Designing a minibinder against a DjlA-type co-chaperone domain

The target is a co-chaperone DjlA N-terminal domain-containing protein from a Patescibacteria bacterium, and the sequence used may be just one domain of it.

Target sequence: MDNKPKSFYNSVIKLLTVFVDLAASDDEAKTKLNNQLQEKFFTNVFSEILSDTQLDQIKKDQIKNLFDQEGEKKIEIEEALETLKKIEEILGEEYLGEKLSKEYSNFVIEIIKTIDSVLEGERKEKFKKWLAQEFS

The site is mostly helical, with nonpolar side chains interspersed among polar and charged ones. A 67-residue binder meets it with two helices and their adjoining loops.

Starting binder: SDDDDDDDIVLSSDDSFDELLPKIKRLVQRYSRALILNSLAGGPDDSGSWLGNFQRYFRRFLRRRRR

Predicted structure:
């Protein structure tokens, strides 16, 4: 009860699980779909940042330079956090937070709409009721 | 009376989808810091955390537009 931000995150994870279970038939397909969702999320965020005409081009170039390393090697959590902190330092906490928050909102809403669009009849009503209860 | 974030986010089983979606969107915005931080930490999942995948996907994005 006291930890609403964490319980809200858990509710979003449950929502993603519902989506992945509906859209993918086996564990390999589920993993691939999860990766595709993550890619779409971050691609949308960075595309918006790099396309923002009000953002200083020097800052956009600094962000691009953070990713000049070659390869697609596995990235440890600590390295990824350090990179995000550098991006936050370049853009400012409020700007980056706003872009991530906006994309998270769009992402969650698009997932919900997609689930609703593929459900029929009684399951559609059950999903709507589940949403109201889970996100209370 | 300026507590906009607190007062209007009540979800009901009687809500339509058109009523639920704006409310959930506002909740995501309210808890955005927690969502970001928990997503970045990820689970112990071998497919990698969202943040671990983030750099890989962004490098692909940059290669397709320019260097």
């Amino acid at each position: 009860m006291d930890n609403k931000p964490k319980s809200f995150y858990n509710s979003v994870i449950k929502l993603l699980t519902v989506f992945v279970d509906l859209a993918a038939s086996d564990d390999e397909a589920k993993t691939k779909l999860n990766n595709q969702l993550q890619e779409k999320f971050f691609t949308n965020v960075f595309s918006e940042i790099l396309s923002d005409t009000q953002l200083d081009q020097i800052k956009k170039d600094q962000i691009k330079n953070l990713f000049d390393q070659e390869g697609e090697k596995k990235i440890e959590i600590e390295e990824a956090l350090e990179t995000l902190k550098k991006i936050e330092e370049i853009l400012g906490e409020e700007y980056l937070g706003e872009k991530l928050s906006k994309e998270y909102s769009n992402f969650v809403i698009e997932i919900i709409k997609t689930i609703d669009s593929v459900l029929e009849g009684e399951r559609k009503e059950k999903f709507k009721k589940w949403l109201a209860q889970e996100f209370s | 009376s300026d507590d906009d974030d607190d007062d209007d986010i009540v979800l009901s089983s009687d809500d339509s989808f058109d009523e639920l979606l704006p409310k959930i969107k506002r909740l995501v915005q309210r808890y955005s810091r927690a969502l970001i931080l928990n997503s970045l930490a990820g689970g112990p999942d071998d497919s990698g955390s969202w943040l671990g995948n983030f750099q890989r996907y962004f490098r692909r994005f940059l290669r397709r537009r320019r260097r």

The binder's first helix lies along target residues such as Phe8, Tyr104 and Ile112, and its second along Phe42, Phe46 and Phe67. All structures and binding changes here are computed predictions, not laboratory measurements. Each trial makes replacements in the binder and is compared with the best design so far.

What happens with methionine in place of Gln29, serine in place of Leu35 and methionine in place of Ile36? Predicted binding is reduced. Leu35 sits among the target's Phe8, Tyr9, Val12 and Tyr104, whereas the small, polar serine reaches only Pro5. That loss probably outweighs the methionines' new contacts with the target's Lys102 and Phe41, though the replacements are not tested separately.

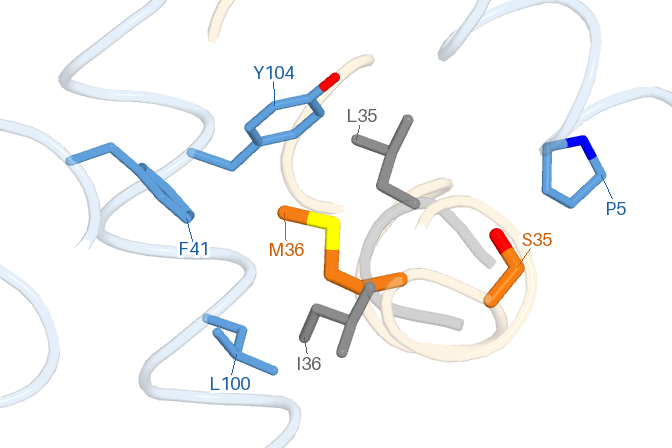
Serine at 35 and methionine at 36 near target Pro5, Phe41, Leu100 and Tyr104, with the old binder overlaid on the new pose (old side chains gray, new orange, target blue). In every panel, a dashed line is a polar contact in that particular model; the text goes by what most predictions agree on, which may be fewer bonds.

How does the binder fare with tyrosine in place of both Val28 and Ser39, and methionine in place of Leu51? Predicted binding is greatly reduced, and no reliable placement emerges. Val28 normally nestles among the target's Phe8, Tyr104, Ser105 and Val108, where a tyrosine may be too large. Ser39's hydrogen bond to target Tyr104 and Leu51's contacts with Ala80 and Leu81 are also at stake, so the cause is uncertain.

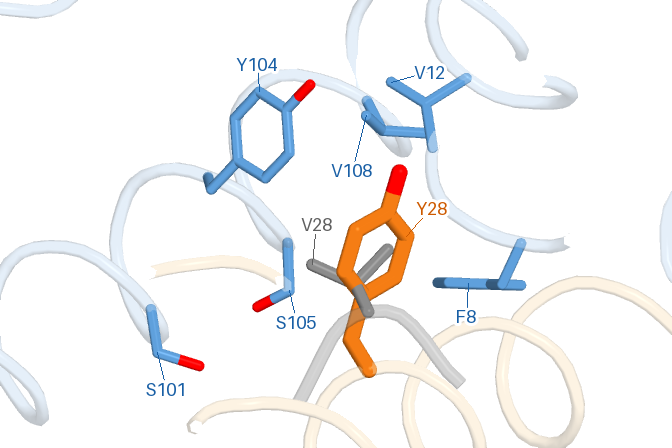
Tyrosine in place of Val28, with target Phe8, Tyr104 and Val108.

What about phenylalanine in place of Leu21, isoleucine in place of Val28 and valine in place of Ile36? This set is expected to reduce affinity, and the binder's position becomes uncertain. The original residues touch the target's Ile112, Val108 and Leu100, respectively. All the replacements are nonpolar, which suggests that shape matters along the first helix as well as greasiness.

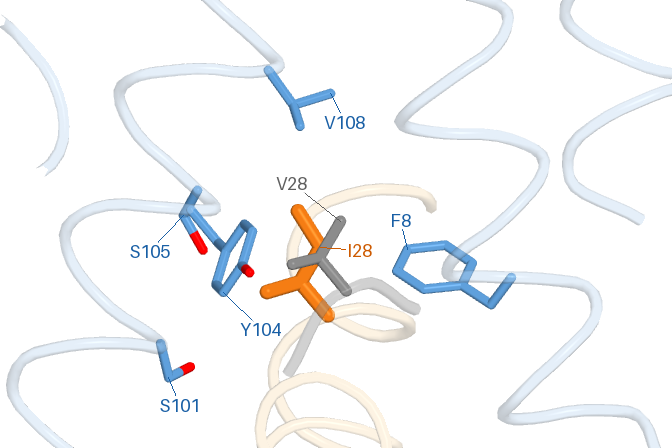
Isoleucine in place of Val28, with target Phe8, Tyr104 and Val108.

What does glycine in place of Phe58 do? Predicted binding is essentially unchanged. The ring lies against the target's Phe46, Leu50, Ile63 and Phe67, while glycine only grazes the two phenylalanines. Despite its contacts, the ring seems to bring little net benefit, and the starting design stays.

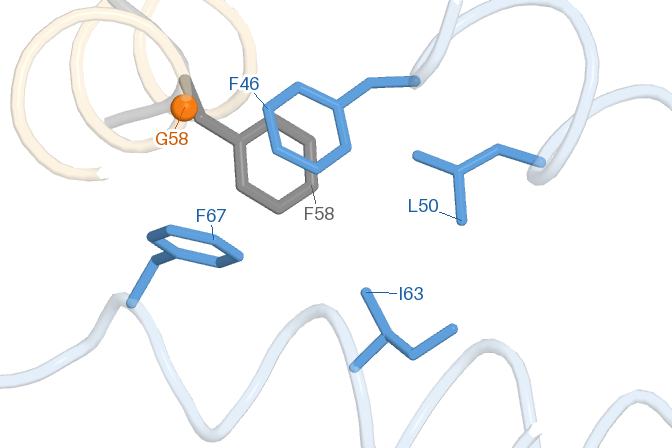
Glycine in place of Phe58, with target Phe46, Leu50, Ile63 and Phe67.

What follows from arginine in place of Gln29, methionine in place of Asn38 and histidine in place of Ser39? Predicted binding is improved, and all three are carried forward. Where glutamine hardly meets the target, arginine forms a salt bridge with Glu98 and lies along Ser101, Lys102 and Ser105. Met38 extends its contact from target Tyr9 to Pro5 and Lys6. His39 keeps the hydrogen bond to target Tyr104 and rests against both that ring and Tyr9. Longer side chains plausibly cover surface the originals cannot reach, but the credit belongs to the group.

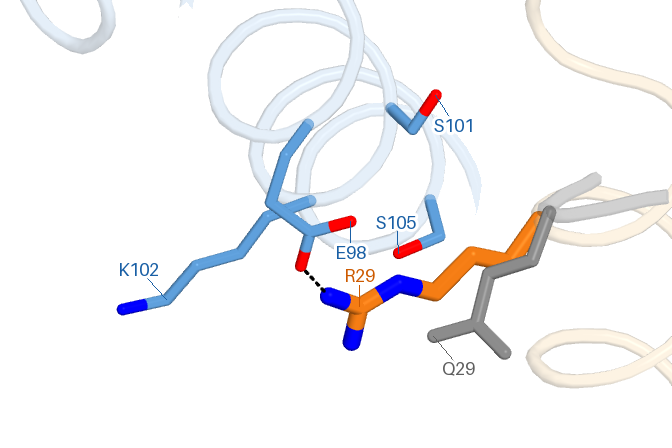
Arginine in place of Gln29, with target Glu98, Ser101, Lys102 and Ser105.

What is the effect of glycine in place of Ser49? Predicted binding stays about the same. This serine, in the loop between the helices, only brushes the target's Gln38 and Ile77, and glycine still brushes Gln38. There seems little to lose here, and serine is retained.

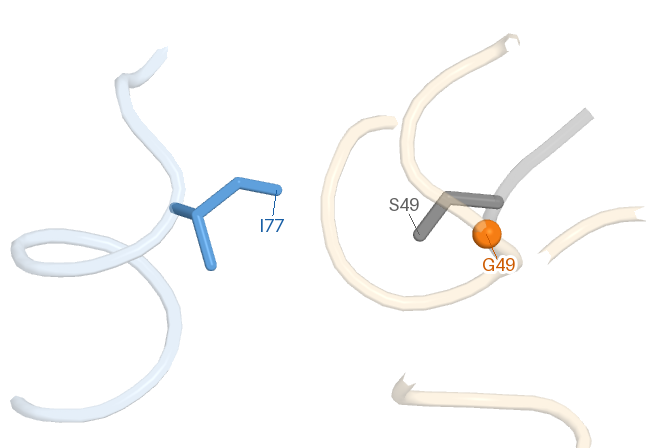
Glycine in place of Ser49, near target Ile77.

What if the binder has glutamine in place of Met38, phenylalanine in place of Leu40 and tyrosine in place of Phe61? Predicted binding is reduced. Phe40 makes firmer contact than leucine with the target's Phe42 and Leu84, but Gln38 gives up Pro5 and Lys6. Tyr61 gains a hydrogen bond to target Ser47 while losing Phe46 and Leu50. The lost nonpolar contacts may be worth more than the gains.

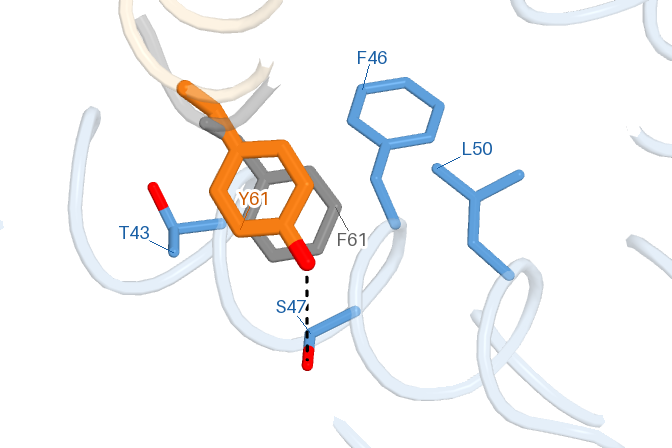
Tyrosine in place of Phe61, with target Thr43, Phe46, Ser47 and Leu50.

How do valine in place of Leu20, asparagine in place of His39 and valine in place of Ser47 work out? They are expected to reduce affinity sharply, and the complex cannot be modelled with confidence. Leu20 normally touches the target's Lys128 and Ala132, and His39 its Tyr9 and Tyr104, while Ser47 has no steady partner. Shrinking the first two may weaken both ends of the first helix, though no contacts are available to confirm it.

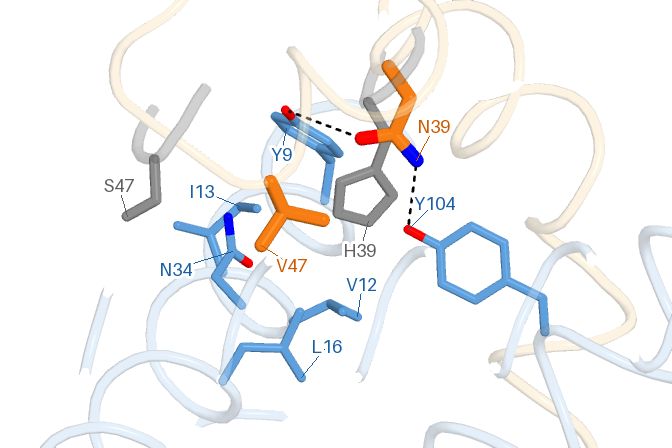
Asparagine at 39 and valine at 47, with target Tyr9, Asn34 and Tyr104.

What comes of phenylalanine in place of Leu62? Predicted binding is effectively unchanged, so leucine stays. At the end of the second helix, the ring keeps leucine's contact with target Lys64 and adds Leu50, but the binder's Phe58 loses Leu50. The contact appears simply to change hands.

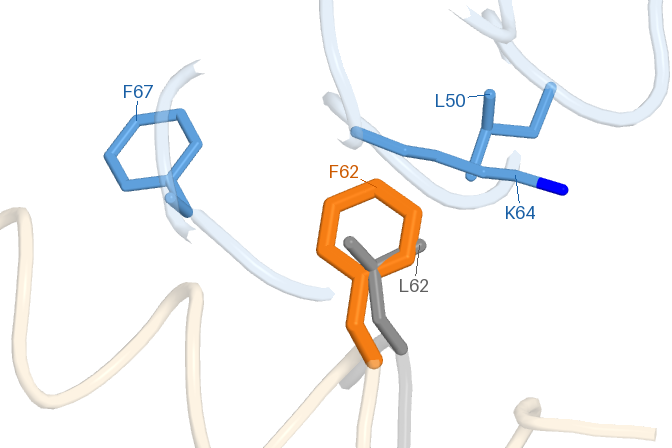
Phenylalanine in place of Leu62, with target Leu50, Lys64 and Phe67.

What happens with glutamine in place of Arg29, serine in place of His39 and glutamate in place of Ser47? Predicted binding is reduced. The first two restore starting residues, removing the salt bridge to target Glu98 and the ring's contacts with Tyr9 and Tyr104, although serine still hydrogen-bonds to Tyr104. Glu47, like the serine before it, finds no steady partner. This supports the value of Arg29 and His39 as a pair, without separating them.

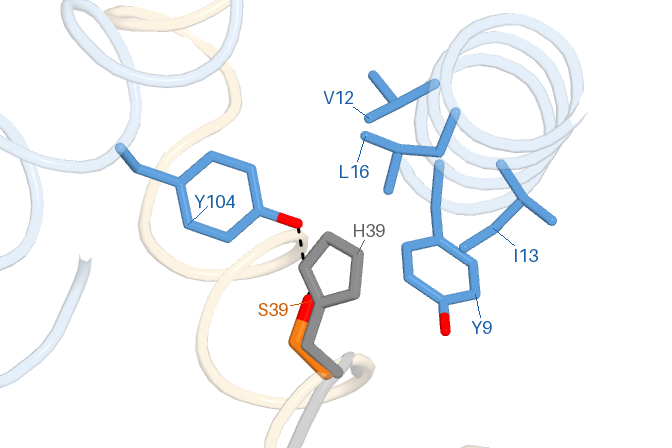
Serine in place of His39, with target Tyr9 and Tyr104.

And with glutamate in place of Ser13, phenylalanine in place of Leu40 and valine in place of Tyr57? These are expected to enhance affinity, and they join the best design so far. Glu13 keeps the backbone hydrogen bond to target Lys128 and adds a hydrogen bond to Gln133. Phe40 again settles against the target's Phe42 and Leu84. Val57 trades tyrosine's contacts with the polar Asn35 and Gln38 for the target's Phe42, Thr43 and Phe46, a likely better setting for a nonpolar side chain. Phe40 also appears in an earlier set with reduced predicted binding, so its own contribution is unclear.

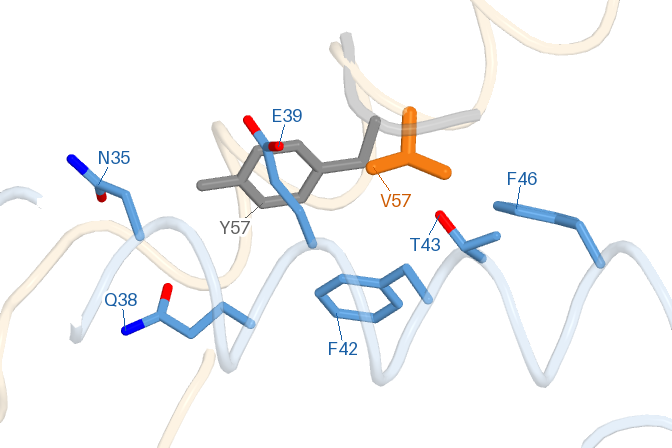
Valine in place of Tyr57, with target Asn35, Gln38, Phe42 and Phe46.

What results from glutamine in place of Phe17, methionine in place of Arg33 and tryptophan in place of Arg65? Predicted binding is reduced, and the binder shifts on the target. Gln17 hydrogen-bonds to target Asp116 but loses the ring's contacts with Ile112 and Leu131. Met33 touches the target's Gly97 and Leu100 but cannot keep arginine's salt bridges to Glu88 and Glu93. Trp65 adds the target's Phe46 and Phe67 to the existing Leu50 contact, apparently too little to compensate.

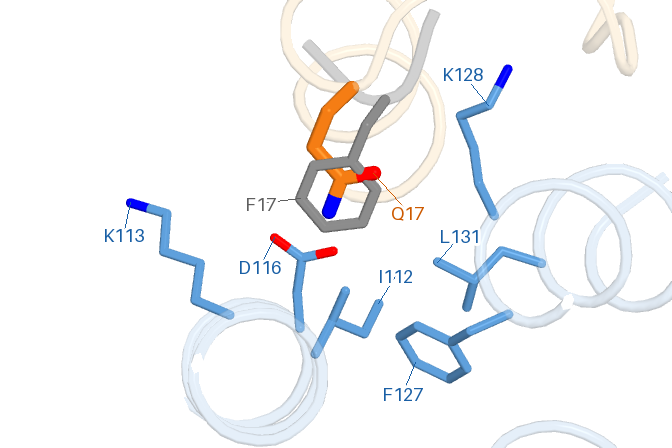
Glutamine in place of Phe17, with target Ile112, Asp116 and Leu131.

What does alanine in place of Phe58 do? Predicted binding is improved, and this lone replacement is kept. Alanine still touches the target's Phe46 and Phe67 but gives up Ile63, Leu66, Thr83 and Ile87. Meanwhile the binder's Gln55 gains a hydrogen bond to target Thr83, and Arg59 a salt bridge to Glu79. Removing the ring may let the helix seat better. Glycine, neutral here in an earlier design, lacks alanine's methyl group and is less suited to helices, which could explain the difference.

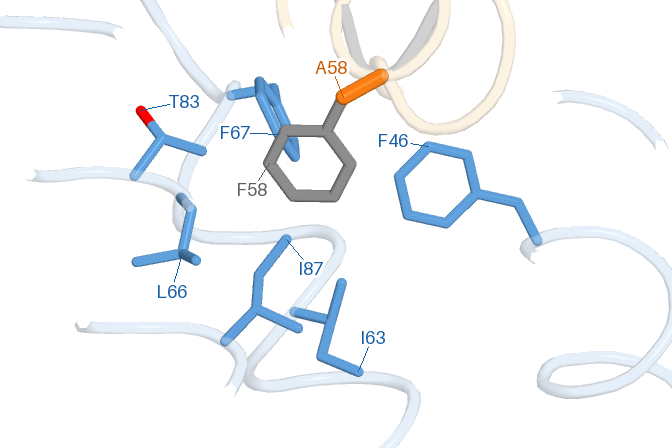
Alanine in place of Phe58, with target Phe46, Phe67 and Thr83.

How about alanine in place of Ser32? Predicted binding is about the same, and serine remains. Alanine loses the hydrogen bond to target Ser101 but still fits against Ser101 and Tyr104, suggesting that the bond is dispensable.

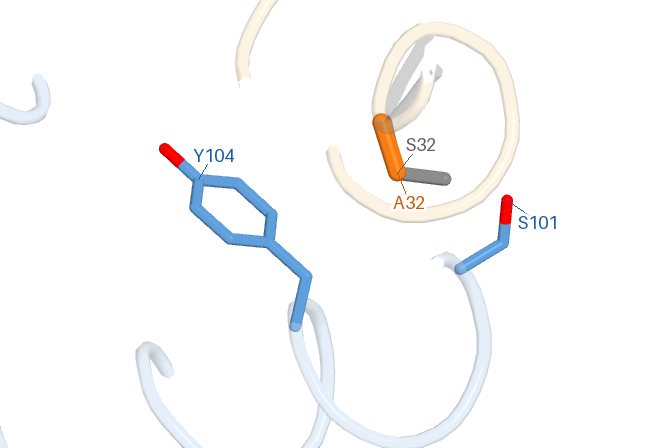
Alanine in place of Ser32, with target Ser101 and Tyr104.

What happens with glutamine in place of Arg29, glutamate in place of Ser47 and valine in place of Phe54? Predicted binding is strongly reduced. Phe54 fills a hollow lined by the target's Phe42, Phe46, Thr83, Leu84 and Ile87, of which valine reaches only Phe42. The salt bridge to target Glu98 goes too, as does the hydrogen bond Ser47 by now makes to Gln38. The same replacements at 29 and 47 accompany a smaller predicted loss earlier, which points toward the emptied hollow without proving it responsible.

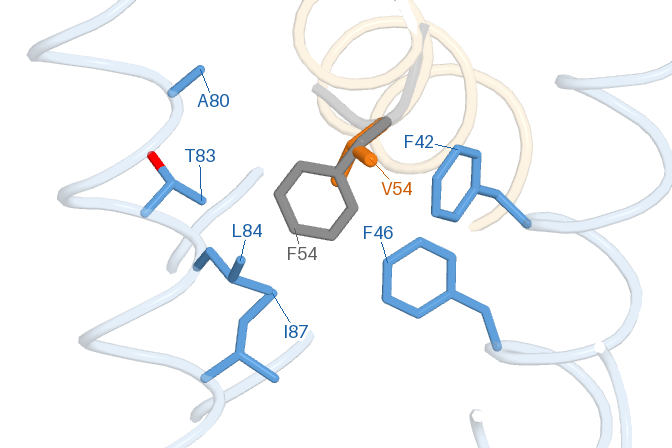
Valine in place of Phe54, with target Phe42, Phe46, Leu84 and Ile87.

What of arginine in place of Glu13, aspartate in place of Asn53 and tyrosine in place of Phe54? Together they are expected to reduce affinity greatly. Arg13 preserves the backbone bond to target Lys128, but Asp53 loses asparagine's hydrogen bonds to Asn35 and Gln38. Tyr54 hydrogen-bonds to the backbone of the target's Ala80 and Leu84 while losing Phe46, Thr83 and Ile87. Its hydroxyl may draw the ring out of position, and aspartate may be repelled by the nearby target Glu39.

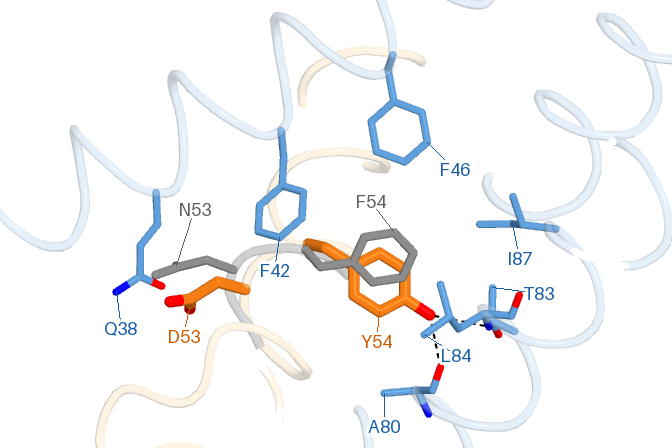
Tyrosine at 54 and aspartate at 53, with target Gln38, Phe42, Ala80 and Leu84.

How does the design respond to asparagine in place of Leu20, leucine in place of Val28 and phenylalanine in place of Leu35? Predicted binding is reduced. Asn20 loses target Lys128 and only skims Ala132. Leu28 exchanges the target's Tyr104 and Phe135 for Ile109, while Phe35 keeps leucine's partners and adds Val12. The binder's Glu13 and Asp15 also lose their backbone bonds to target Lys128, so that end of the interface may be loosening.

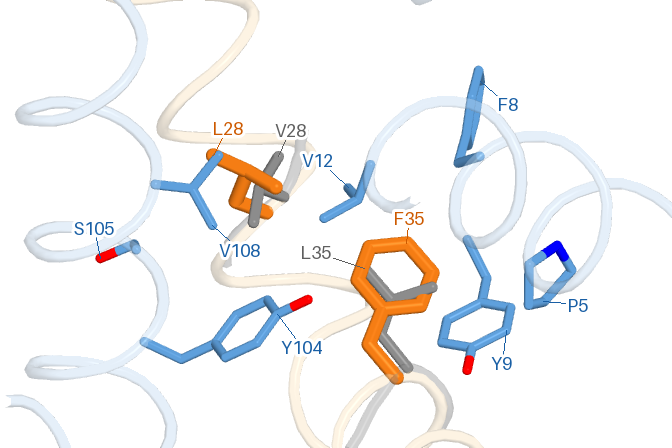
Phenylalanine at 35 and leucine at 28, with target Phe8, Val12, Tyr104 and Val108.

What happens with aspartate in place of Ser16, threonine in place of Ser32 and tyrosine in place of Trp50? Predicted binding is much reduced. Position 16 hardly meets the target either way, and Thr32 loses the Ser101 hydrogen bond and the Tyr104 contact while gaining Leu100. Tryptophan lies against the target's Gln38, Phe41, Phe42 and Phe107, but tyrosine retains only Gln38, without the backbone hydrogen bond. Leaving that aromatic cluster is the likeliest cause, though it is not isolated.

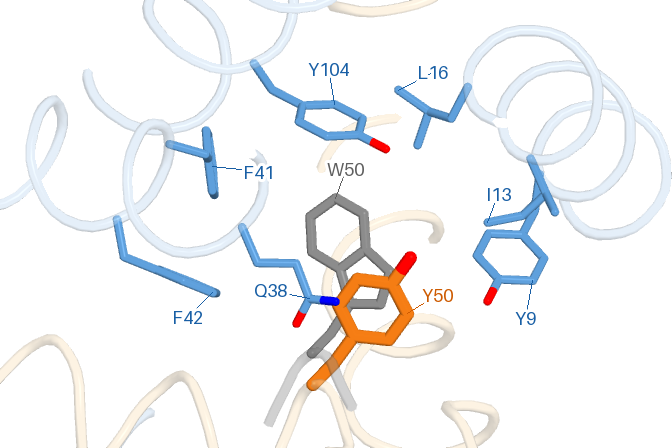
Tyrosine in place of Trp50, with target Gln38, Phe41 and Phe42.

The best design overall carries Glu13, Arg29, Met38, His39, Phe40, Val57 and Ala58. Its predicted binding is greatly improved over the start, and its interface is modelled with confidence.

Final binder: SDDDDDDDIVLSEDDSFDELLPKIKRLVRRYSRALILMHFAGGPDDSGSWLGNFQRVARRFLRRRRR

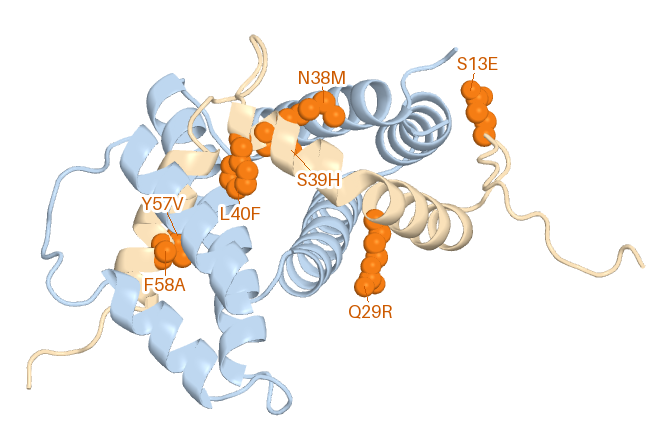
The final complex, with the target pale blue, the binder pale orange and side chains that differ from the start as orange spheres.

The predictions favor a first helix with well-fitted nonpolar side chains: Phe17 against the target's Ile112 and Leu131, Leu20 against Ala132, a compact Val28 beside Val108, and Leu35 among Phe8, Tyr9 and Tyr104. They also favor arginines at 29 and 33 facing the target's Glu98 and Glu93, with Met38 and His39 covering its Tyr9.

On the second helix, they favor Trp50 at the target's Phe41, Phe42 and Phe107, Phe54 in the neighboring hollow, and Asn53 bonding to its Asn35 and Gln38. Small nonpolar residues suit 57 and 58, beside target Phe46. Binder positions 49 and 62 tolerate the replacements tried, and 32 accepts alanine.

The changes to avoid are enlarging Val28, shrinking the main nonpolar anchors and trading their contacts for hydrogen bonds. Most of this advice rests on grouped replacements, and only alanine at 58 shows a predicted gain on its own.